# Shaping a minibinder against a ferredoxin domain

A tyrosine juts from a β-strand of the target, a (2Fe-2S) ferredoxin domain-containing protein from a Hydrogenedentes bacterium. In the starting design, an 85-residue minibinder, two helices met over its ring. All structures and binding outcomes described here were computed, with none measured in the lab.

Target sequence: MLKEFAPYKRLVLVCTNVKNDETKPCCGRKDGEAIFTNIREEIRSKNLSDVVRVSKTGCLGKCVNGPNIIVYPDGIWYSEVRLEDIKDIIGDITLGFEER

Starting binder: MKVKRLSPKKMAKAALEAIFDIEFADNDDDDDDDYRATARQLKAIAEELLGRPIPIDFGGLPKEERKAQYEAAMAAVEAEIEEEE

Co-folded model of the target and the binder:
């Protein structure tokens, strides 16, 4: 018997490689990597890695406004994410867990 | 930044793309249970969003067959998105 439910309460997918982003210069990829690293490290520093998974994702199809972040199960899409936006995103994805 | 809510089918498509990255990128063998658990959770979420099962197997089949399952699942979701368009 396999468990149907994974341990994570929230999955945060950060797009770092967008196939449809060929009109964007490589700097978009570098920004995506920095955003991913910062979010992952914030989650790690808060000791929330057991309930919030931060993962890279590939091409998201029709969305060309990278860097993109998708949050499950919430259904939230962040686009045109900049480094200064990260603290707001961290607040959104960690709300409720910081008080455990 | 901009913030919006995705349609269920577009969320499911993004979940399948993430599953593909987990299963076939950078991982020649299955030595990280956290990645596998993430893929299983994404599949369950996508199934709930679509209201139907997604026939992807995470380890009982050869790699080429699992990849074919993923490609068929993606094509089905893309067709459903196009029908709504």
């Amino acid at each position: 018997m396999l468990k149907e439910f994974a341990p994570y309460k929230r999955l945060v997918l950060v797009c770092t490689n967008v196939k449809n982003d060929e009109t964007k210069p490589c700097c978009g990829r570098k920004d995506g990597e920095a955003i991913f690293t910062n979010i992952r490290e914030e989650i790690r520093s808060k000791n929330l890695s057991d309930v919030v998974r931060v993962s890279k994702t590939g091409c998201l199809g029709k969305c060309v406004n990278g860097p993109n972040i998708i949050v499950y199960p919430d259904g939230i899409w962040y686009s045109e994410v900049r480094l200064e936006d990260i603290k707001d995103i961290i607040g959104d994805i960690t709300l409720g867990f910081e008080e455990r | 930044m901009k913030v919006k809510r995705l349609s269920p089918k577009k969320m499911a498509k993004a979940a399948l793309e993430a599953i593909f990255d987990i299963e076939f990128a950078d991982n020649d063998d299955d030595d990280d249970d956290d990645y596998r658990a993430t893929a299983r959770q994404l599949k369950a979420i996508a199934e709930e969003l679509l209201g139907r099962p997604i026939p992807i197997d995470f380890g009982g089949l050869p790699k080429e067959e699992r990849k074919a399952q993923y490609e068929a699942a993606m094509a089905a979701v893309e067709a459903e998105i196009e029908e709504e368009e």

That tyrosine, target Y72, touched binder M11 and A15 in helix 1, and L42 and I45 in helix 2. The binder's first strand ran alongside target W77 to S79, while helix 1 reached toward target T57, G58 and L60. Each variant was built from and compared with the best design so far, called the reference. Mutations always refer to the binder.

1. D29Y gave a better predicted binder and became the reference. The aspartate, in the loop after helix 1, had no lasting partner, and the tyrosine only brushed target K56, T57 and G58. Binder D34 and T38 gained hydrogen bonds to target R53, though T38 left target L11, so the benefit may have been indirect.

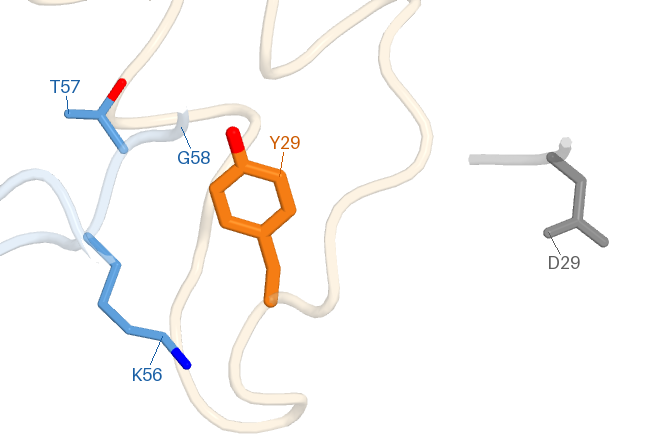
D29Y beside target K56, T57 and G58 (blue), with the old binder laid onto the new pose, the old side chain gray and the new one orange. These views use one predicted model apiece and draw its polar contacts as dashes; a bond that most other predictions lack is treated as absent in the text.

2. L42R lowered predicted affinity. In helix 2, the leucine had rested against target L11, L13 and Y72. Arginine kept only L13 and hydrogen-bonded to the backbone of target K56, while binder loop contacts with target R40 and R53 were lost. A charged group was probably a poor exchange for covering this hydrophobic patch.

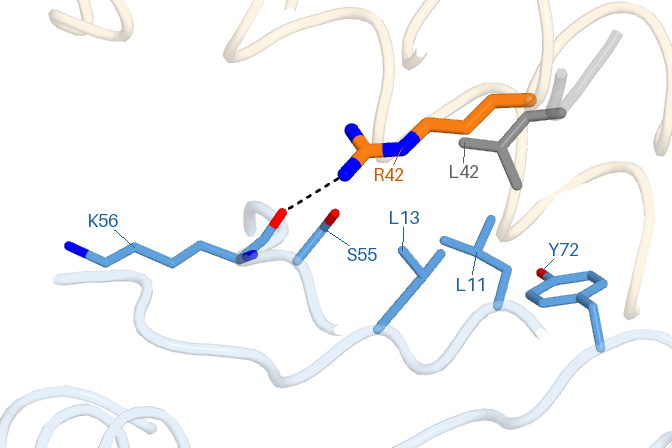
L42R with target L11, L13, K56 and Y72.

3. K2M made a poorer predicted binder. Methionine preserved the strand's backbone hydrogen bond to target S79 but gave up lysine's packing and salt bridge with target E80. Some polar contacts elsewhere also disappeared. The acidic E80 likely prefers a polar neighbour.

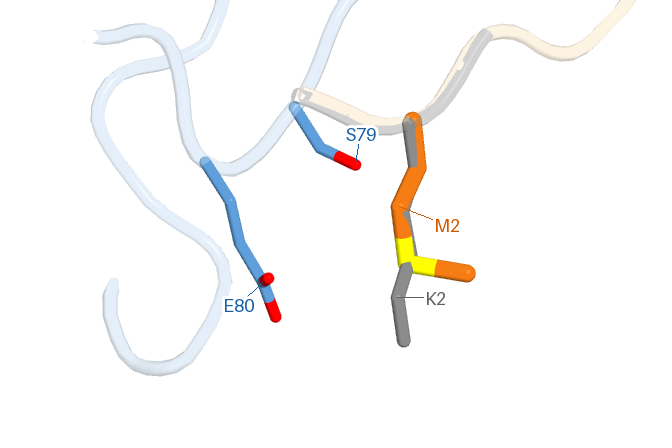
K2M beside target S79 and E80.

4. With M11F and L42F together, predicted affinity fell. In helix 1, F11 reached target I70 and V71, but binder positions 11 and 15 both lost their backbone hydrogen bonds to target Y72. F42 held target L13 while letting go of L11 and Y72. The rings may have crowded the tyrosine, though neither was tested alone.

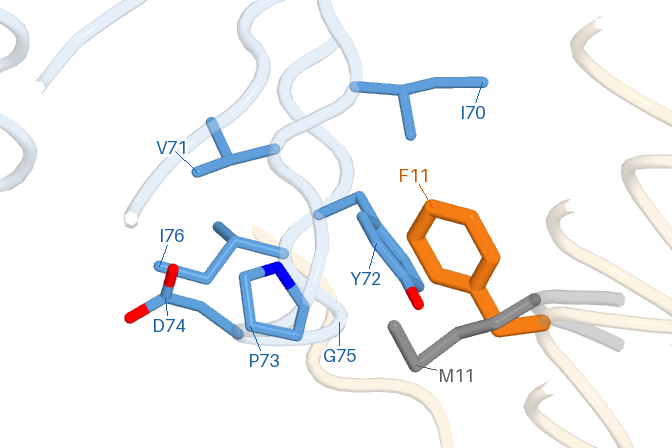
M11F among target I70, V71, Y72 and G75.

5. A15G with D33E left predicted affinity about the same, and the reference stood. Glycine lost alanine's packing against target Y72 but retained the backbone hydrogen bond. In the loop, E33 lost the aspartate's salt bridge to target R53. Neither lost contact appeared essential at this stage.

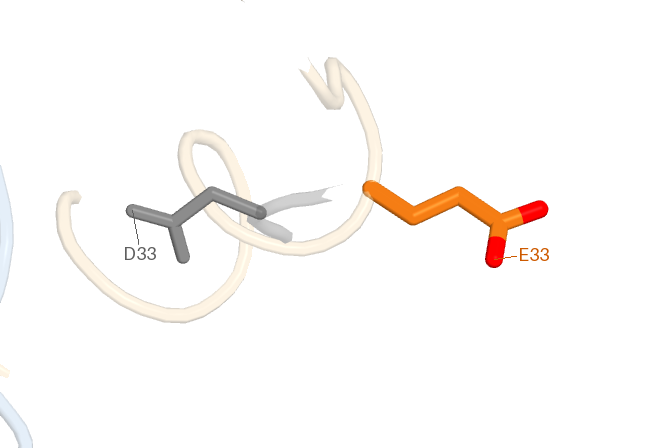
D33E, with the old binder laid onto the new pose and no target residue near enough to draw.

6. E17M and D21S raised predicted affinity, and both were carried forward. In helix 1, glutamate had only grazed target L60, whereas methionine settled against it, a natural hydrophobic pairing. Serine kept the aspartate's hydrogen bond to the backbone of target G58 and added one to T57. Either mutation, or both, could account for the gain.

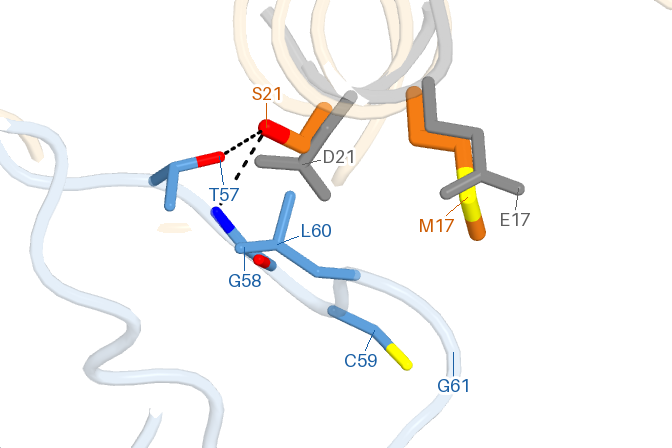
E17M and D21S along target T57 to G61.

7. K2H made no clear difference to predicted affinity and was not kept. Histidine maintained the strand pairing with target S79 and still lay against E80, with a hydrogen bond replacing the salt bridge. Set beside K2M, this suggested that a polar contact with E80 sufficed.

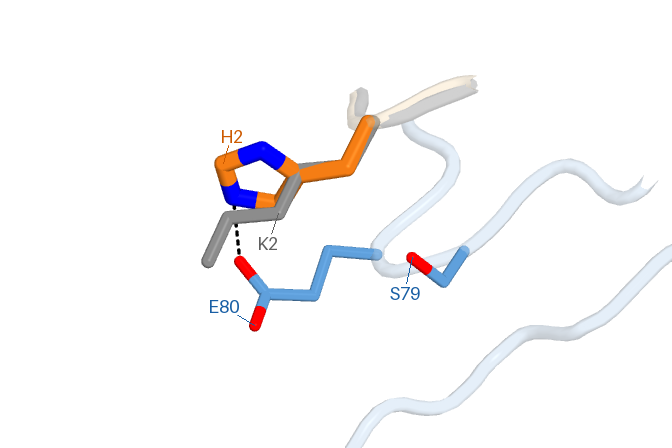
K2H beside target S79 and E80.

8. N27I produced a better predicted binder, the new reference. The loop asparagine had skimmed target G58, while isoleucine packed against K56 and T57, whose side chains offer nonpolar carbon despite their polar groups. Binder Y29 gained a hydrogen bond to the K56 backbone and binder D32 packed against target R44, although binder D34 lost its bond to target R53. The isoleucine plausibly helped seat the loop.

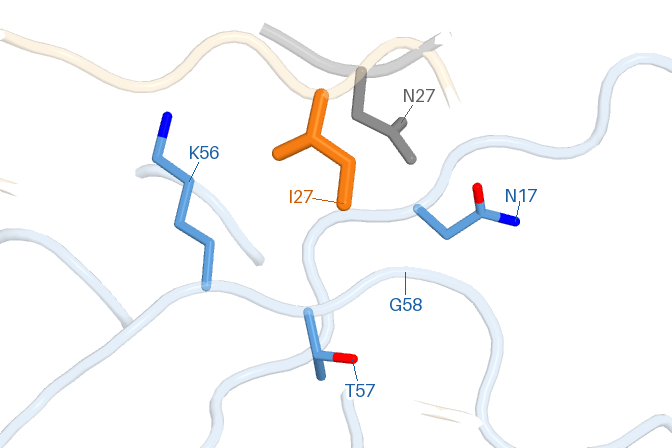
N27I with target N17, K56, T57 and G58.

9. Combining D32L, D33F and L49K lowered predicted affinity. The loop aspartates had formed salt bridges, D32 with target R44 and D33 with target R40, and their hydrophobic replacements found no stable partners. Binder I27 also came away from target K56 and T57. In helix 2, position 49 merely traded a faint contact with target Y72 for one with P73, making the loop the likelier cause.

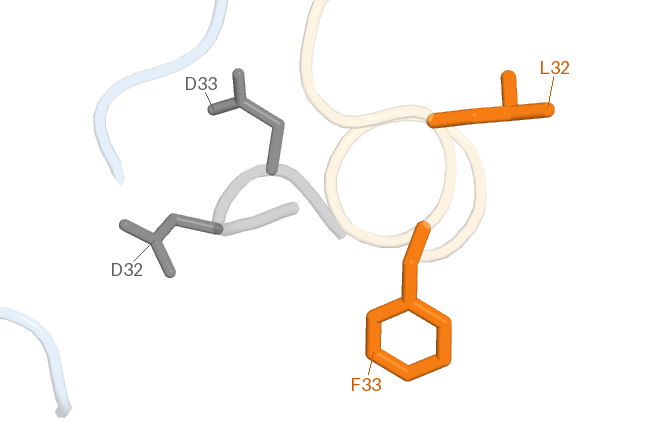
D32L and D33F, with the old binder laid onto the new pose and no target residue within drawing range.

10. The variant with L6I and A18L was a poorer predicted binder. Just past the binder's strand, I6 kept leucine's contacts with target G75 and W77. In helix 1, L18 pressed against target L13, T57 and L60, which alanine had hardly reached. The contacts do not explain the decline.

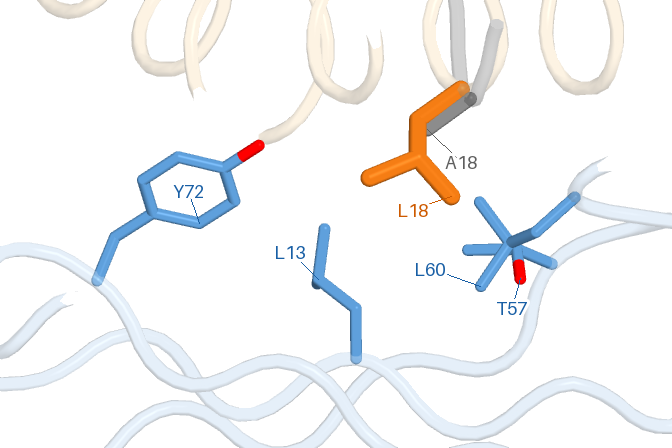
A18L among target L13, T57, L60 and Y72.

11. K2H, tried on the newer reference, again left predicted affinity essentially unchanged. As before, histidine held the backbone bond to target S79 and exchanged the salt bridge with E80 for a hydrogen bond. Lysine stayed.

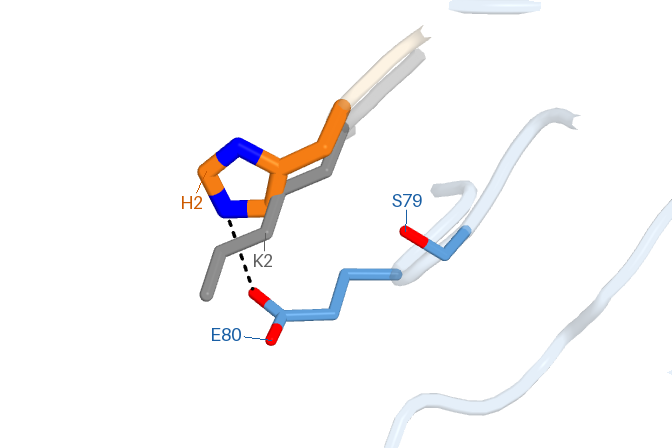
K2H with target S79 and E80.

12. K4H plus M11Q was about level with the reference in predicted affinity and was not adopted. On the strand, histidine matched lysine's backbone bond and packing with target W77. Glutamine kept the backbone hydrogen bond to target Y72 and the contact with G75, but no longer packed against Y72 or P73. Binder A15 also lost its packing on Y72.

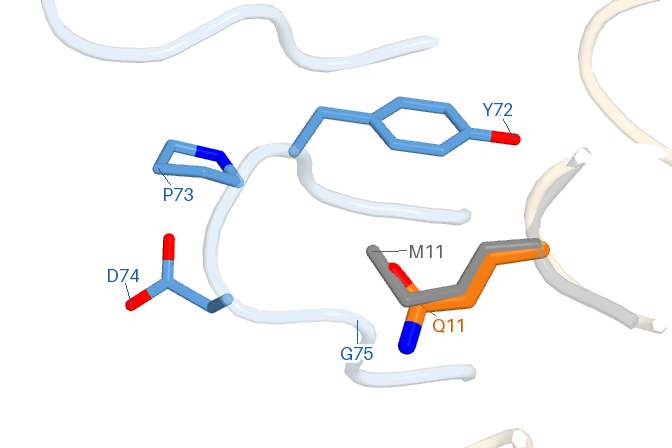
M11Q beside target Y72, P73, D74 and G75.

13. M11Q alone also had no clear effect on predicted affinity, so the reference remained. The same packing around target Y72 was lost, the backbone hydrogen bond survived, and binder R5 gained contact with target I76. Helix 1's hydrogen bonds to the tyrosine seemed to matter more than its packing there.

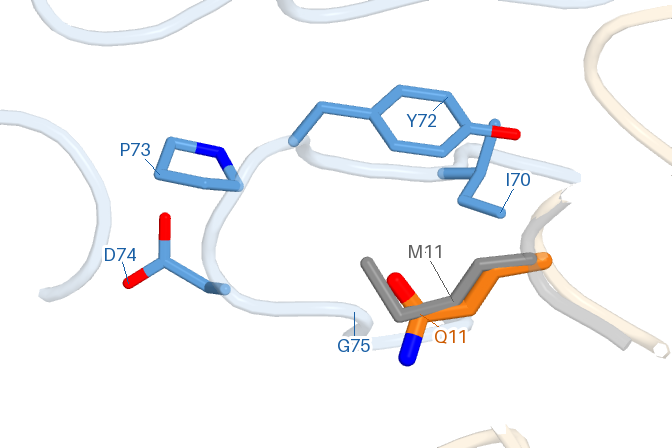
M11Q with target I70 and Y72 to G75.

14. Predicted affinity dropped with A14R, D32Y and D33F. Replacing a small helix 1 residue, R14 hydrogen-bonded to the backbone of target L60 and lay against K62, I70 and W77, but brought its positive charge near that of K62. The aromatic loop residues lost the salt bridges to target R44 and R40, and binder I27 and Y29 lost contacts with target K56. Charge repulsion, a loosened loop or both may have been responsible.

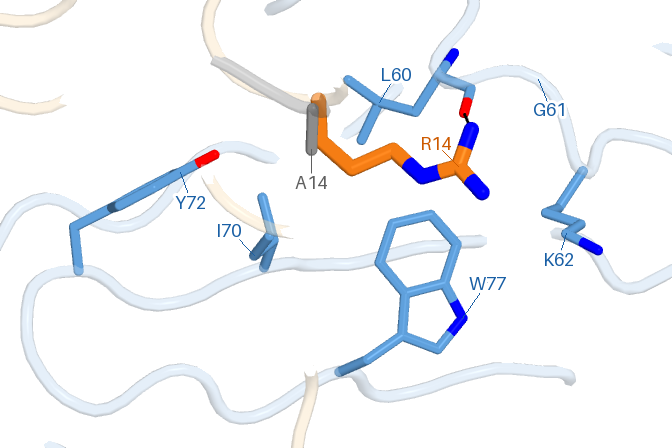
A14R among target L60, K62, I70 and W77.

15. M11Q, I22M and A25E together yielded higher predicted affinity and became the reference. Q11 behaved as before. Positions 22, in helix 1, and 25, in the loop, previously had no steady partners; now M22 lightly touched target L13, S55 and K56, and E25 grazed G58. Binder D33 gained a salt bridge to target R53, and binder R5 again met target I76. Since M11Q alone was neutral, the other mutations probably contributed, but their shares cannot be separated.

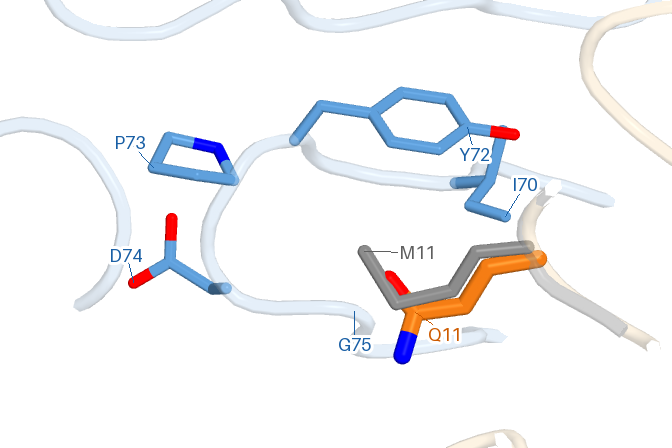
M11Q near target I70, Y72, P73 and G75.

16. L6W resulted in a poorer predicted binder. Tryptophan retained leucine's backbone bond to target G75 and its packing on W77, and also reached K62. However, binder K4 and R5 lost their packing against target W77 and I76, respectively. The large ring may have disturbed the neighbouring strand.

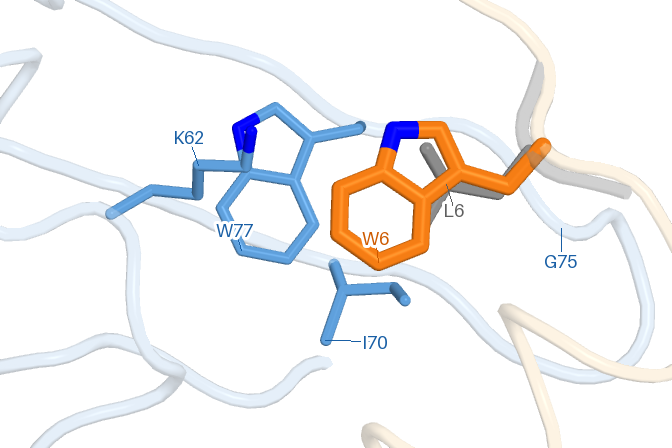
L6W with target K62, I70, G75 and W77.

17. A15I with L42I sent predicted affinity far lower. I15 packed against target Y72 but lost alanine's backbone hydrogen bond to it. I42 kept target L11 and L13 yet, unlike leucine, missed Y72. These β-branched side chains may have spoiled the fit of the helices around the tyrosine, though the effect cannot be assigned to either one.

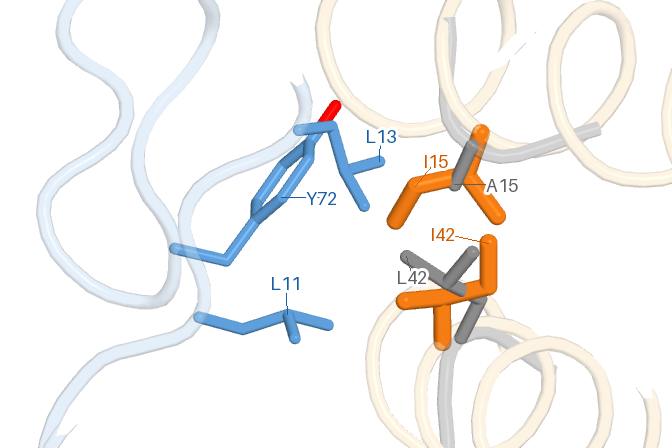
A15I and L42I around target L11, L13 and Y72.

18. A15P, M17L and A18M made a far poorer predicted binder. Proline, which lacks a backbone NH and tends to distort helices, touched target Y72 without the hydrogen bond. L17 only skimmed target C59 and L60, where methionine had packed against L60 and G61. M18 gained packing on target L13, but binder S21 lost its bonds to target T57 and G58, and binder I27 left T57. The pattern suggested that helix 1 had shifted.

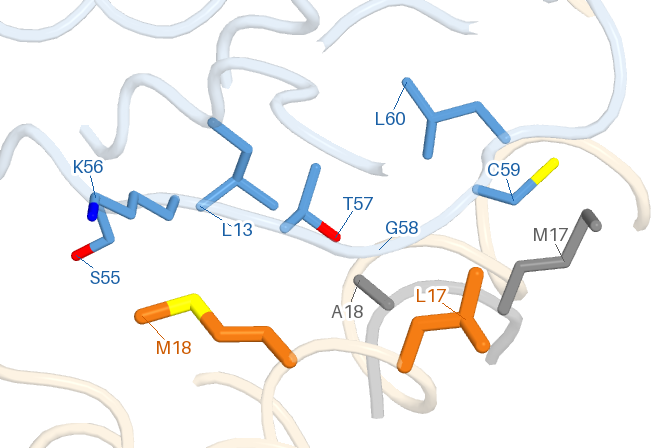
M17L and A18M beside target L13 and S55 to L60.

The best design overall was variant 15, carrying M11Q, E17M, D21S, I22M, A25E, N27I and D29Y. It was a far better predicted binder than the start, and its interface was modelled with confidence.

Final binder: MKVKRLSPKKQAKAALMAIFSMEFEDIDYDDDDDYRATARQLKAIAEELLGRPIPIDFGGLPKEERKAQYEAAMAAVEAEIEEEE

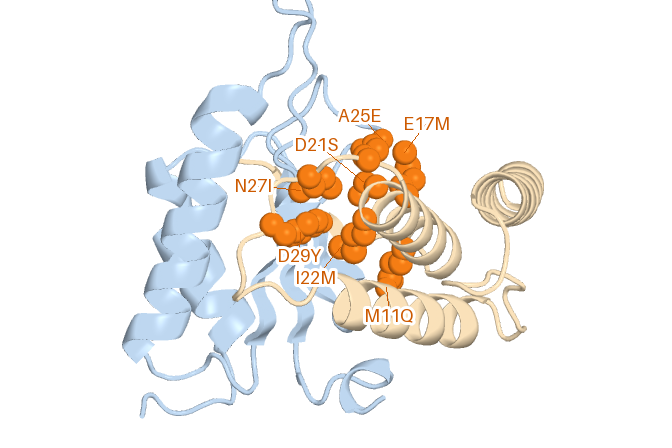
The final complex, with the target pale blue, the binder pale orange and side chains that differ from the start as orange spheres.

Around target Y72, the predictions favored a small residue at binder position 15, backbone hydrogen bonds from positions 11 and 15, and leucine at 42 spanning target L11, L13 and Y72. Methionine and glutamine both served at 11. Along the target's G75 to E80 edge, they favored backbone pairing, leucine at binder position 6, and lysine or histidine at 2. Near target K56 to G61, they favored binder methionine at 17 together with serine at 21, isoleucine at 27 and tyrosine at 29, followed by loop aspartates facing target R40, R44 and R53.

The predictions argued against methionine at binder position 2, tryptophan at 6 and arginine at 42. They also disfavored combinations that put isoleucine or proline at 15, replaced L42, or swapped D32 and D33 for hydrophobic residues. Added bulk often made new contacts while lowering predicted affinity, so a larger side chain should also be judged by what its neighbours lose.